# Designing a minibinder for a Pseudomonas DUF416 protein

The target was a DUF416 domain-containing protein from Pseudomonas.

Target sequence: MTFPSEGKQILLGALRVLTPTERAKFSAWCLYYFETDPGIIVFFEKVLGGQAKNWVASLARRLWSYDGSADISQSDLSFLEVLDWDVDAVSESDIDVSQGLTDYLAAAAFAVKGVLTGREEDIYACSENVINRLDYLMSFNEYETNEDLVEAEFESQVDFLRSVSSGQLKIDWSR

Starting binder: MSEDNAKIIALIRRAARKTSKLLERLAEVKERKSRGEISEEEAEAKERKLEAAIAAYALQISRLRDYL

Predicted structure:
């Protein structure tokens, strides 16, 4: 873990005061990060097909619109469980996005788990996958920037959580 | 162990299989380097990418276990 424990407790505290609906919106917002990475999305389609990619995108939309009556269930975890691909078929240039897709699917699984359990720790686990992806990218100098991407993402996550709890969240929150 | 935990364990196993495959690729790169089939510079670039991906999978497995 490269993320300080104080940051984790700040996010957990912000999550703890949210309703299940607000937590689901945050999870959906975290999943939207991965949809904005065209390398991951192209690779997703290549190894698992467009139907699976669209299903995960649809899951994020169901989480965004979750109002306690949405159909989020164990069957969603079961669908995510069967999404797998052979690393031997992954080209050298796709190793990065293959790891990124694993982060995306783990985040989706924790988003579903968090709705089912009502535990803020599961929603934090969803958001942690975005942090882990950014930390991975920064560790290899393949993402040339002067900005600390992990710190910027942490600040964005706190800002989102405080915006949704105050009722000032914009409906089409983009990343 | 709950049903949702069983699904998380499946994700752990998936990441572990991928890690094992990447370790095989890393060994192949090191062997090609030792035989002189690729330059030291080529080998170092490939090793760095593979080692980083392996470390990222190891971290992911650790995080998934924390949430069981």
């Amino acid at each position: 873990m490269t993320f300080p424990s104080e940051g984790k407790q700040i996010l957990l505290g912000a999550l703890r005061v949210l309703t299940p609906t607000e937590r689901a919106k945050f999870s959906a917002w975290c999943l939207y990060y991965f949809e904005t990475d065209p390398g991951i999305i192209v690779f997703f389609e290549k190894v698992l097909g467009g139907q699976a990619k669209n299903w995960v995108a649809s899951l994020a939309r169901r989480l965004w619109s979750y109002d306690g009556s949405a159909d989020i269930s164990q069957s969603d975890l079961s669908f995510l469980e069967v999404l797998d691909w052979d690393v031997d078929a992954v080209s050298e240039s796709d190793i990065d996005v293959s790891q990124g897709l694993t982060d995306y699917l783990a985040a989706a699984a924790f988003a579903v788990k968090g709705v089912l359990t009502g535990r803020e720790e599961d929603i934090y686990a969803c958001s942690e996958n975005v942090i882990n992806r950014l930390d991975y990218l920064m560790s290899f100098n393949e993402y040339e920037t002067n900005e600390d991407l992990v710190e910027a993402e942490f600040e964005s996550q706190v800002d989102f959580l405080r915006s949704v709890s105050s009722g000032q969240l914009k409906i089409d929150w983009s990343r | 162990m709950s049903e949702d935990n069983a699904k998380i364990i499946a994700l752990i196993r998936r990441a572990a299989r991928k890690t094992s495959k990447l370790l095989e690729r890393l060994a192949e790169v090191k062997e090609r380097k030792s035989r002189g089939e690729i330059s030291e510079e080529e080998a170092e670039a490939k090793e760095r990418k593979l080692e980083a991906a392996i470390a990222a999978y190891a971290l992911q497995i650790s995080r998934l276990r924390d949430y069981l």

All structures and outcomes here came from computer prediction, not from laboratory measurement.

## 1. A56P

Ala56, in the binder's second helix, rested against target Gln99 and Tyr136. With proline there, the mutant was a poorer predicted binder than the starting design. It could not be placed on the target with confidence, perhaps because proline lacks a backbone NH and distorts helices.

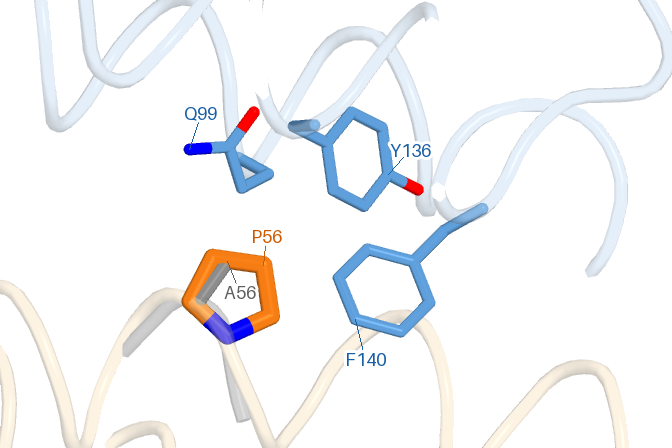
A56P near target Gln99, Tyr136 and Phe140, with the old side chain gray, the new one orange and target residues blue. The close-ups each come from a single predicted structure, whose polar contacts are dashed; the description keeps to bonds found in a majority of the models.

## 2. D4E

Asp4, early in the binder's first helix, touched only target Lys113. Lengthening it to glutamate was predicted to boost binding greatly, and this mutant became the incumbent. Glu4 hydrogen-bonded to target Gln74 and packed against it, Leu77, Lys113, Leu116 and Thr117. The extra methylene probably supplied the reach for this wider patch.

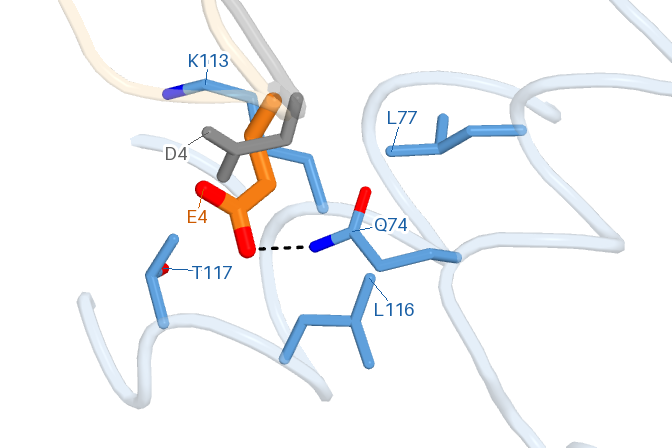
D4E with target Gln74, Leu77, Lys113, Leu116 and Thr117.

## 3. E4N

The binder's new Glu4, spanning that patch, was changed to asparagine. Predicted affinity fell sharply. Asn4 still hydrogen-bonded to target Gln74 and touched Leu77 and Lys113, but missed Leu116 and Thr117. Since aspartate and asparagine both trailed glutamate, length seemed important, though losing the charge may also have hurt.

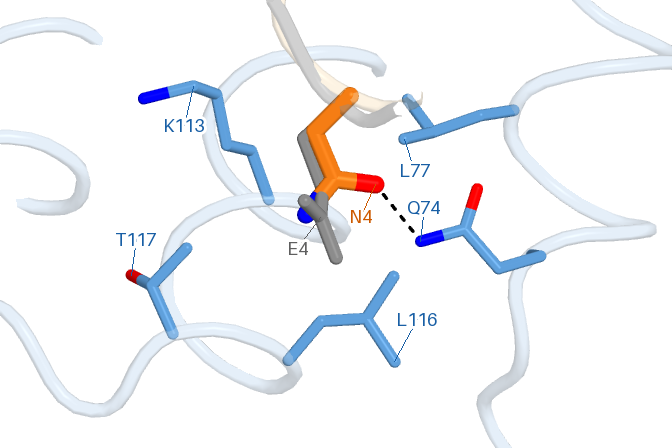
E4N with target Gln74, Leu77, Lys113, Leu116 and Thr117.

## 4. Y57E

Tyr57, in the binder's second helix, lay against target Gln99 and Thr102. The glutamate mutant was predicted to bind far worse. Glu57 only grazed those residues, and binder Gln60 lost its hydrogen bond to the Thr102 backbone. A flexible acid probably could not replace the ring's broad packing surface.

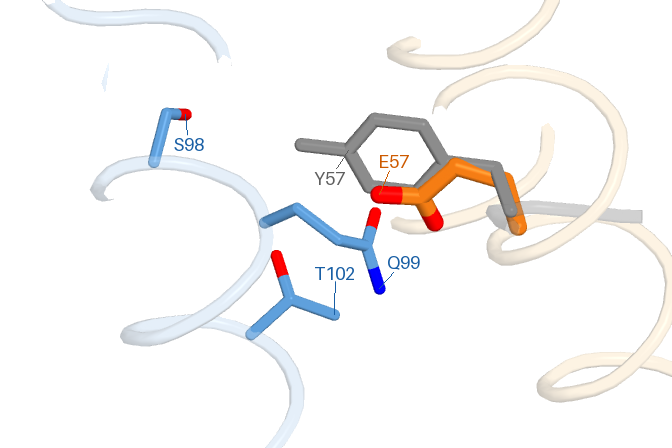
Y57E beside target Ser98, Gln99 and Thr102.

## 5. K18W

Lys18, in the binder's first helix, formed a salt bridge with target Asp84, hydrogen-bonded to the Trp85 backbone and touched Trp85, Val87 and Thr102. With tryptophan, computed binding went down. Trp18 packed against target Trp85, Val87, Val90 and Ser98 but made neither polar link. Its bulk may have been the problem, since binder Leu22 also lost contact with target Val87.

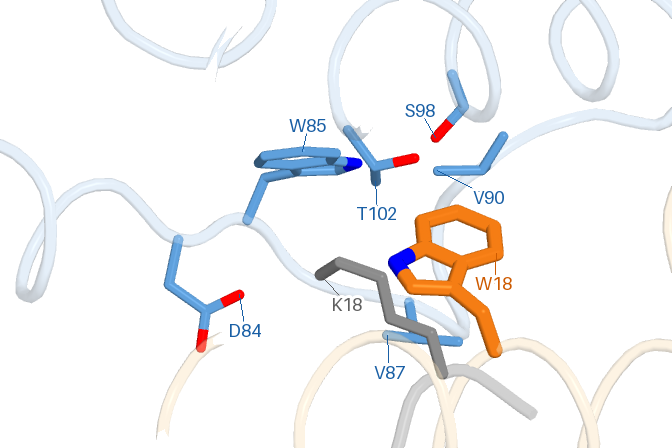
K18W among target Asp84, Trp85, Val87, Val90, Ser98 and Thr102.

## 6. I8D

Ile8, in the binder's first helix, packed against target Phe110 and Lys113. Aspartate was predicted to diminish binding severely. Asp8 formed a salt bridge with Lys113 but left Phe110, while binder Glu4 lost target Gln74 and Leu77. The ion pair apparently could not repay the lost hydrophobic packing.

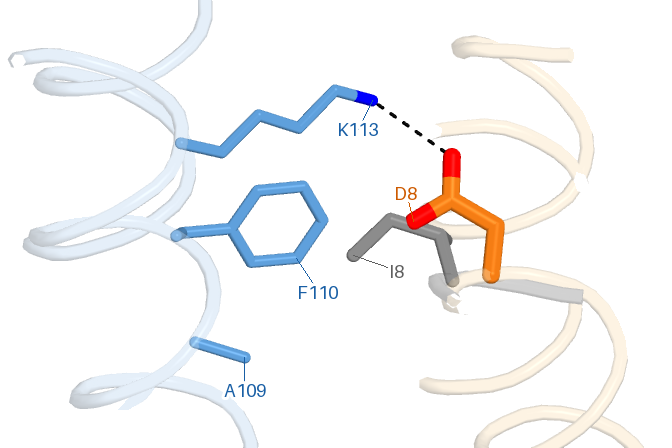
I8D near target Ala109, Phe110 and Lys113.

## 7. A53M

Ala53, in the binder's second helix, made only glancing contact with target Ile95, Gln99 and Tyr136. Methionine gave a much poorer predicted binder. Met53 packed against Ile95, but binder Leu50 lost that same contact, suggesting that the larger side chain crowded the interface.

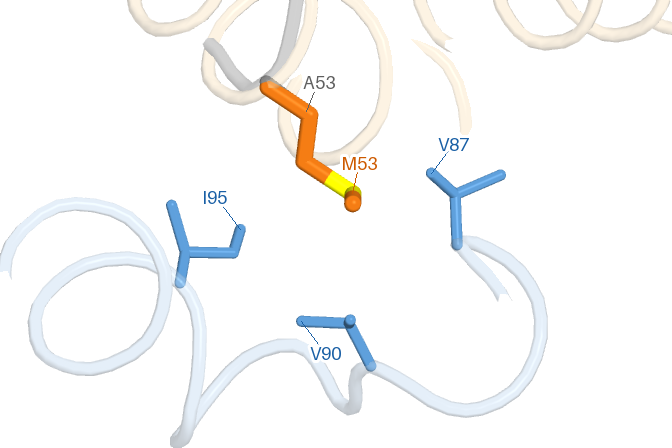
A53M near target Val87, Val90 and Ile95, with the old binder overlaid on the new pose.

## 8. K49R, Y57Q and R63A

Three residues changed in the binder's second helix. Lys49 had brushed target Glu92 and Ile95, Tyr57 had packed against Gln99 and Thr102, and Arg63 had touched Glu128. Predicted affinity fell steeply, and no reliable binding arrangement emerged. Losing the Tyr57 ring was a plausible cause, given Y57E, but the substitutions could not be judged separately.

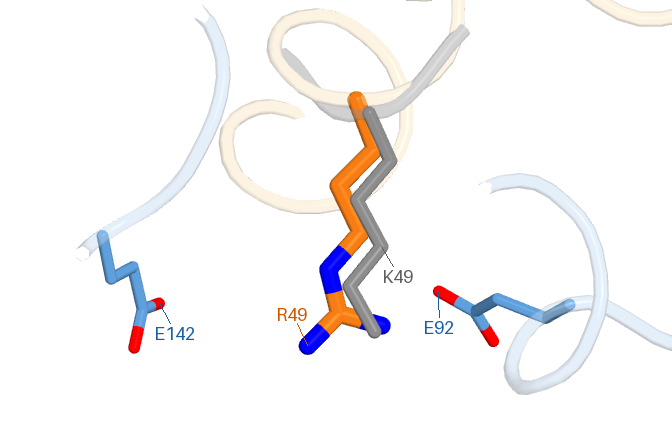
K49R near target Glu92 and Glu142, with the mutant overlaid on the earlier design's pose.

## 9. Y67I

Tyr67, near the binder's C-terminus, packed against target Phe110, Tyr124 and Ala125 and hydrogen-bonded to Glu128 and, through a backbone link, Lys113. With isoleucine, computed binding went far down. Ile67 kept only Phe110 and Ala125, probably because it lacked both the ring's reach and the hydroxyl.

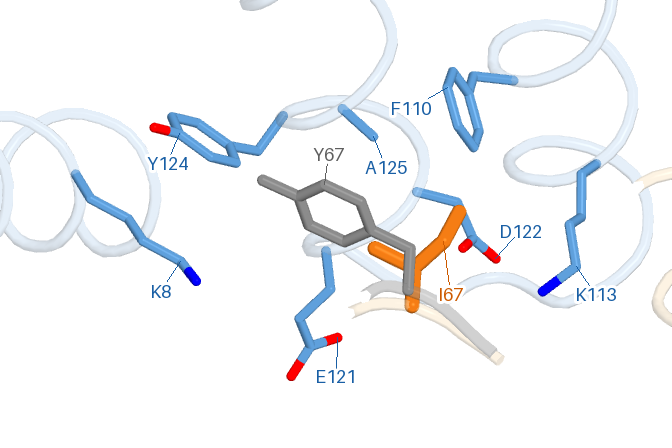
Y67I with target Phe110, Lys113, Tyr124 and Ala125.

## 10. K7V

Lys7, in the binder's first helix, touched target Leu77 and Ser78 and formed a salt bridge with Glu81. The valine mutant was predicted to bind better and became the incumbent, retaining D4E. Val7 nestled against target Leu77, Leu80, Glu81 and Ala109, and binder Leu11 gained contact with target Ala106. Compact hydrophobic packing apparently outweighed losing the salt bridge and binder Glu4's contacts with target Gln74 and Leu116.

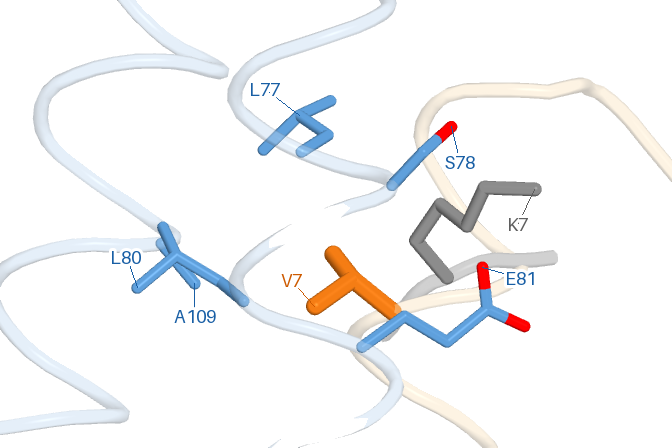
K7V among target Leu77, Ser78, Leu80, Glu81 and Ala109.

## 11. E3T

Glu3, at the start of the binder's first helix, touched target Gln74 and shared a backbone hydrogen bond with it. Threonine left predicted affinity essentially unchanged, so the incumbent stayed. Thr3 kept that bond and added another to Gln74, but binder Arg14 and Arg63 each lost a polar contact, possibly cancelling any benefit.

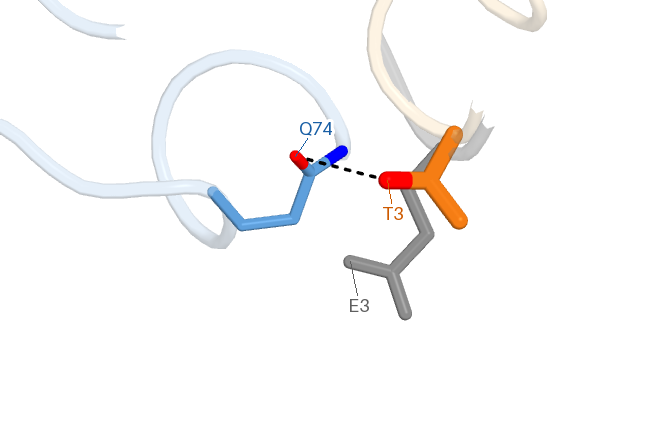
E3T beside target Gln74.

## 12. A6R, K18R and R63Q

Binder Ala6 had scarcely reached target Glu81, binder Lys18 had engaged the target's Asp84–Val87 loop, and binder Arg63 had formed a salt bridge with target Glu128. Computed binding went up, and all three substitutions entered the incumbent. Arg6 formed a salt bridge with Glu81, Arg18 preserved the loop contacts, and Gln63 hydrogen-bonded to target Glu128 and Asn132. The new polar links at positions 6 and 63 may have helped, but neither was tested alone.

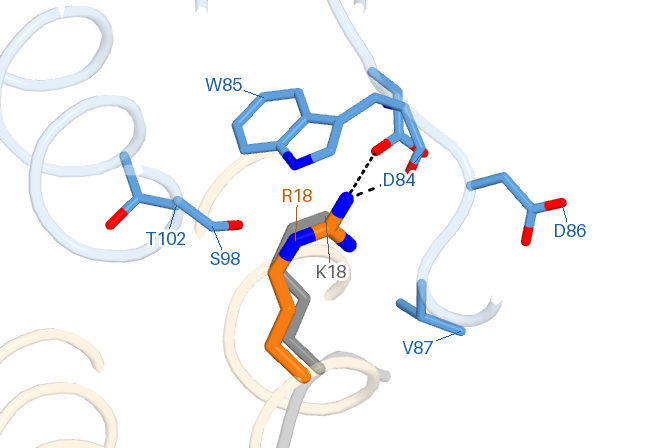
K18R with target Asp84, Trp85, Val87 and Thr102.

## 13. R18K, S34R and Q60K

Binder Arg18 held the target loop, binder Ser34 had no lasting target contact, and binder Gln60 hydrogen-bonded to target Thr102 and Asp103. This mutant was predicted to bind about as well as the incumbent and was not kept. Lys18 reproduced the loop contacts, and Arg34 stayed unengaged. Lys60 traded the old bonds for a salt bridge with target Asp103 and a hydrogen bond to Asn129, perhaps an even exchange.

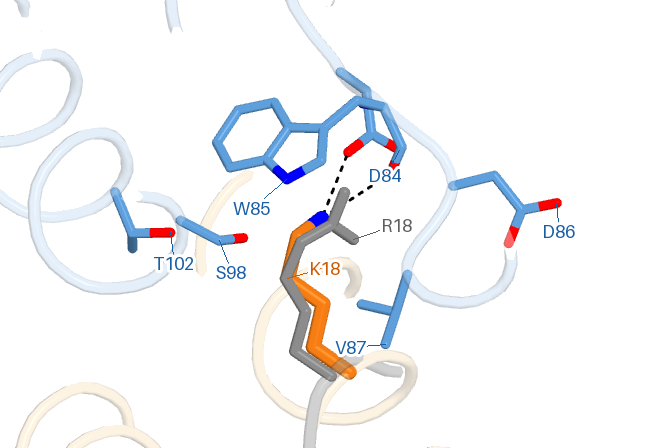
R18K with target Asp84, Trp85, Val87 and Thr102.

## 14. R18F

Binder Arg18, linked to target Asp84 and the Trp85 backbone, was replaced by phenylalanine. Computed binding held steady, and arginine was retained. Phe18 lost both polar links but packed against target Trp85, Val87 and Thr102. Charge thus seemed dispensable here. Phenylalanine may have fitted better than the larger tryptophan, although the two were tested in different incumbents.

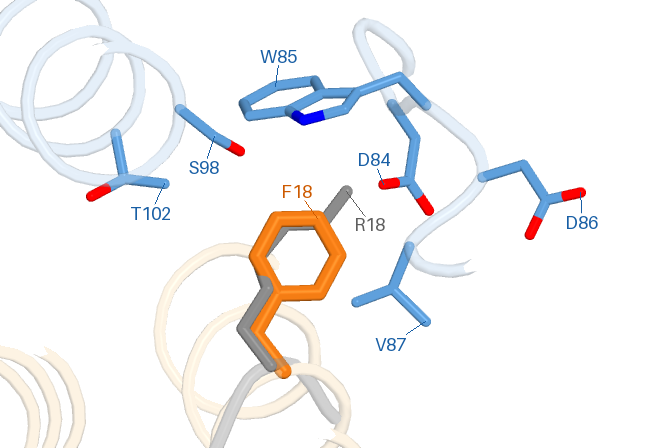
R18F with target Asp84, Trp85, Val87 and Thr102.

## 15. L22V

Leu22, in the binder's first helix, packed against target Ile95. Shortening it to valine made no clear difference to predicted affinity, and leucine stayed. Val22 hardly reached Ile95, suggesting that this contact contributed little.

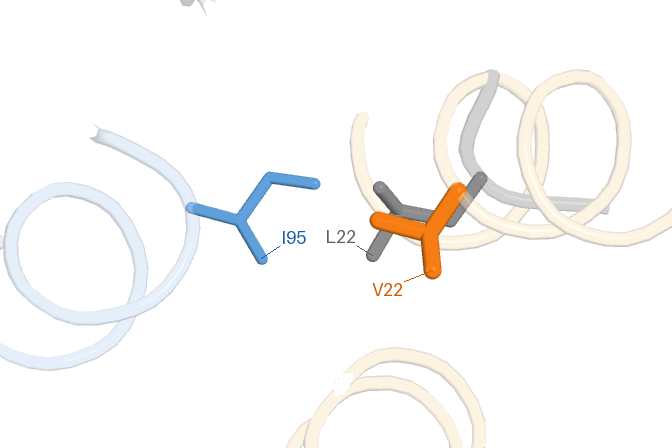
L22V beside target Ile95.

## 16. R25E, Q60P and Y67F

Binder Arg25 had hydrogen-bonded to the backbone of target Val90, and binder Gln60 to target Thr102 and Asp103. Binder Tyr67 had touched target Phe110, Glu121 and Ala125 and hydrogen-bonded to Glu128. Together, the substitutions were predicted to diminish binding greatly. Glu25 merely skimmed target Ile95, Pro60 made no stable contact, and Phe67 packed against Phe110 and Asp122 without the Glu128 bond. Lost hydrogen bonds, added negative charge near an acidic surface or a proline-distorted helix could each have contributed.

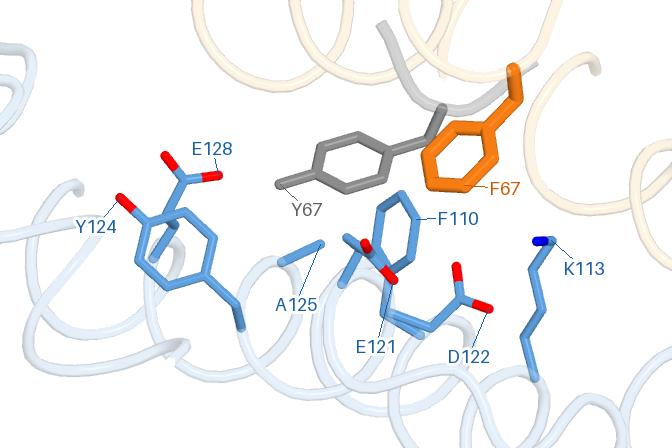
Y67F with target Phe110, Glu121, Asp122, Ala125 and Glu128.

## The resulting design

The best design was mutant 12, carrying D4E, A6R, K7V, K18R and R63Q. It was a far better predicted binder than the start, with a confidently modelled interface.

Final binder: MSEENRVIIALIRRAARRTSKLLERLAEVKERKSRGEISEEEAEAKERKLEAAIAAYALQISQLRDYL

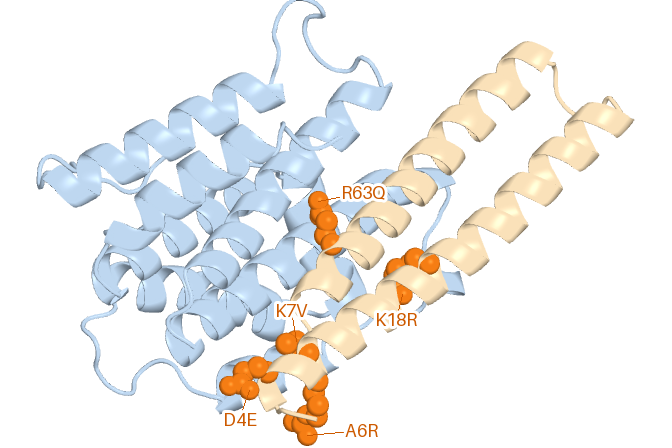
The final complex, with the target pale blue, the binder pale orange and side chains that differ from the start as orange spheres.

## What the predictions favored

On the binder's first helix, the predictions favored glutamate's reach at position 4, beside target Leu77 and Lys113. They also favored hydrophobic residues at 7, against target Leu80 and Ala109, and at 8, against Phe110. Binder Arg6, Arg14, Arg17, Arg18 and Lys21 paired with target Glu81, Asp84 and Asp88, although position 18 also accepted phenylalanine. Positions 3 and 22 tolerated smaller side chains.

On the second helix, the predictions favored tyrosine at 57, against target Gln99 and Thr102, and at 67, against Phe110 and Glu128. Alanine was preferred at 53 and 56. Glutamines at 60 and 63 hydrogen-bonded to the target, but were only varied alongside other substitutions.

The predictions argued against helical prolines, short polar residues at 4, tryptophan at 18, bulk at 53, removing either tyrosine ring, and trading hydrophobic packing at 8 for a salt bridge.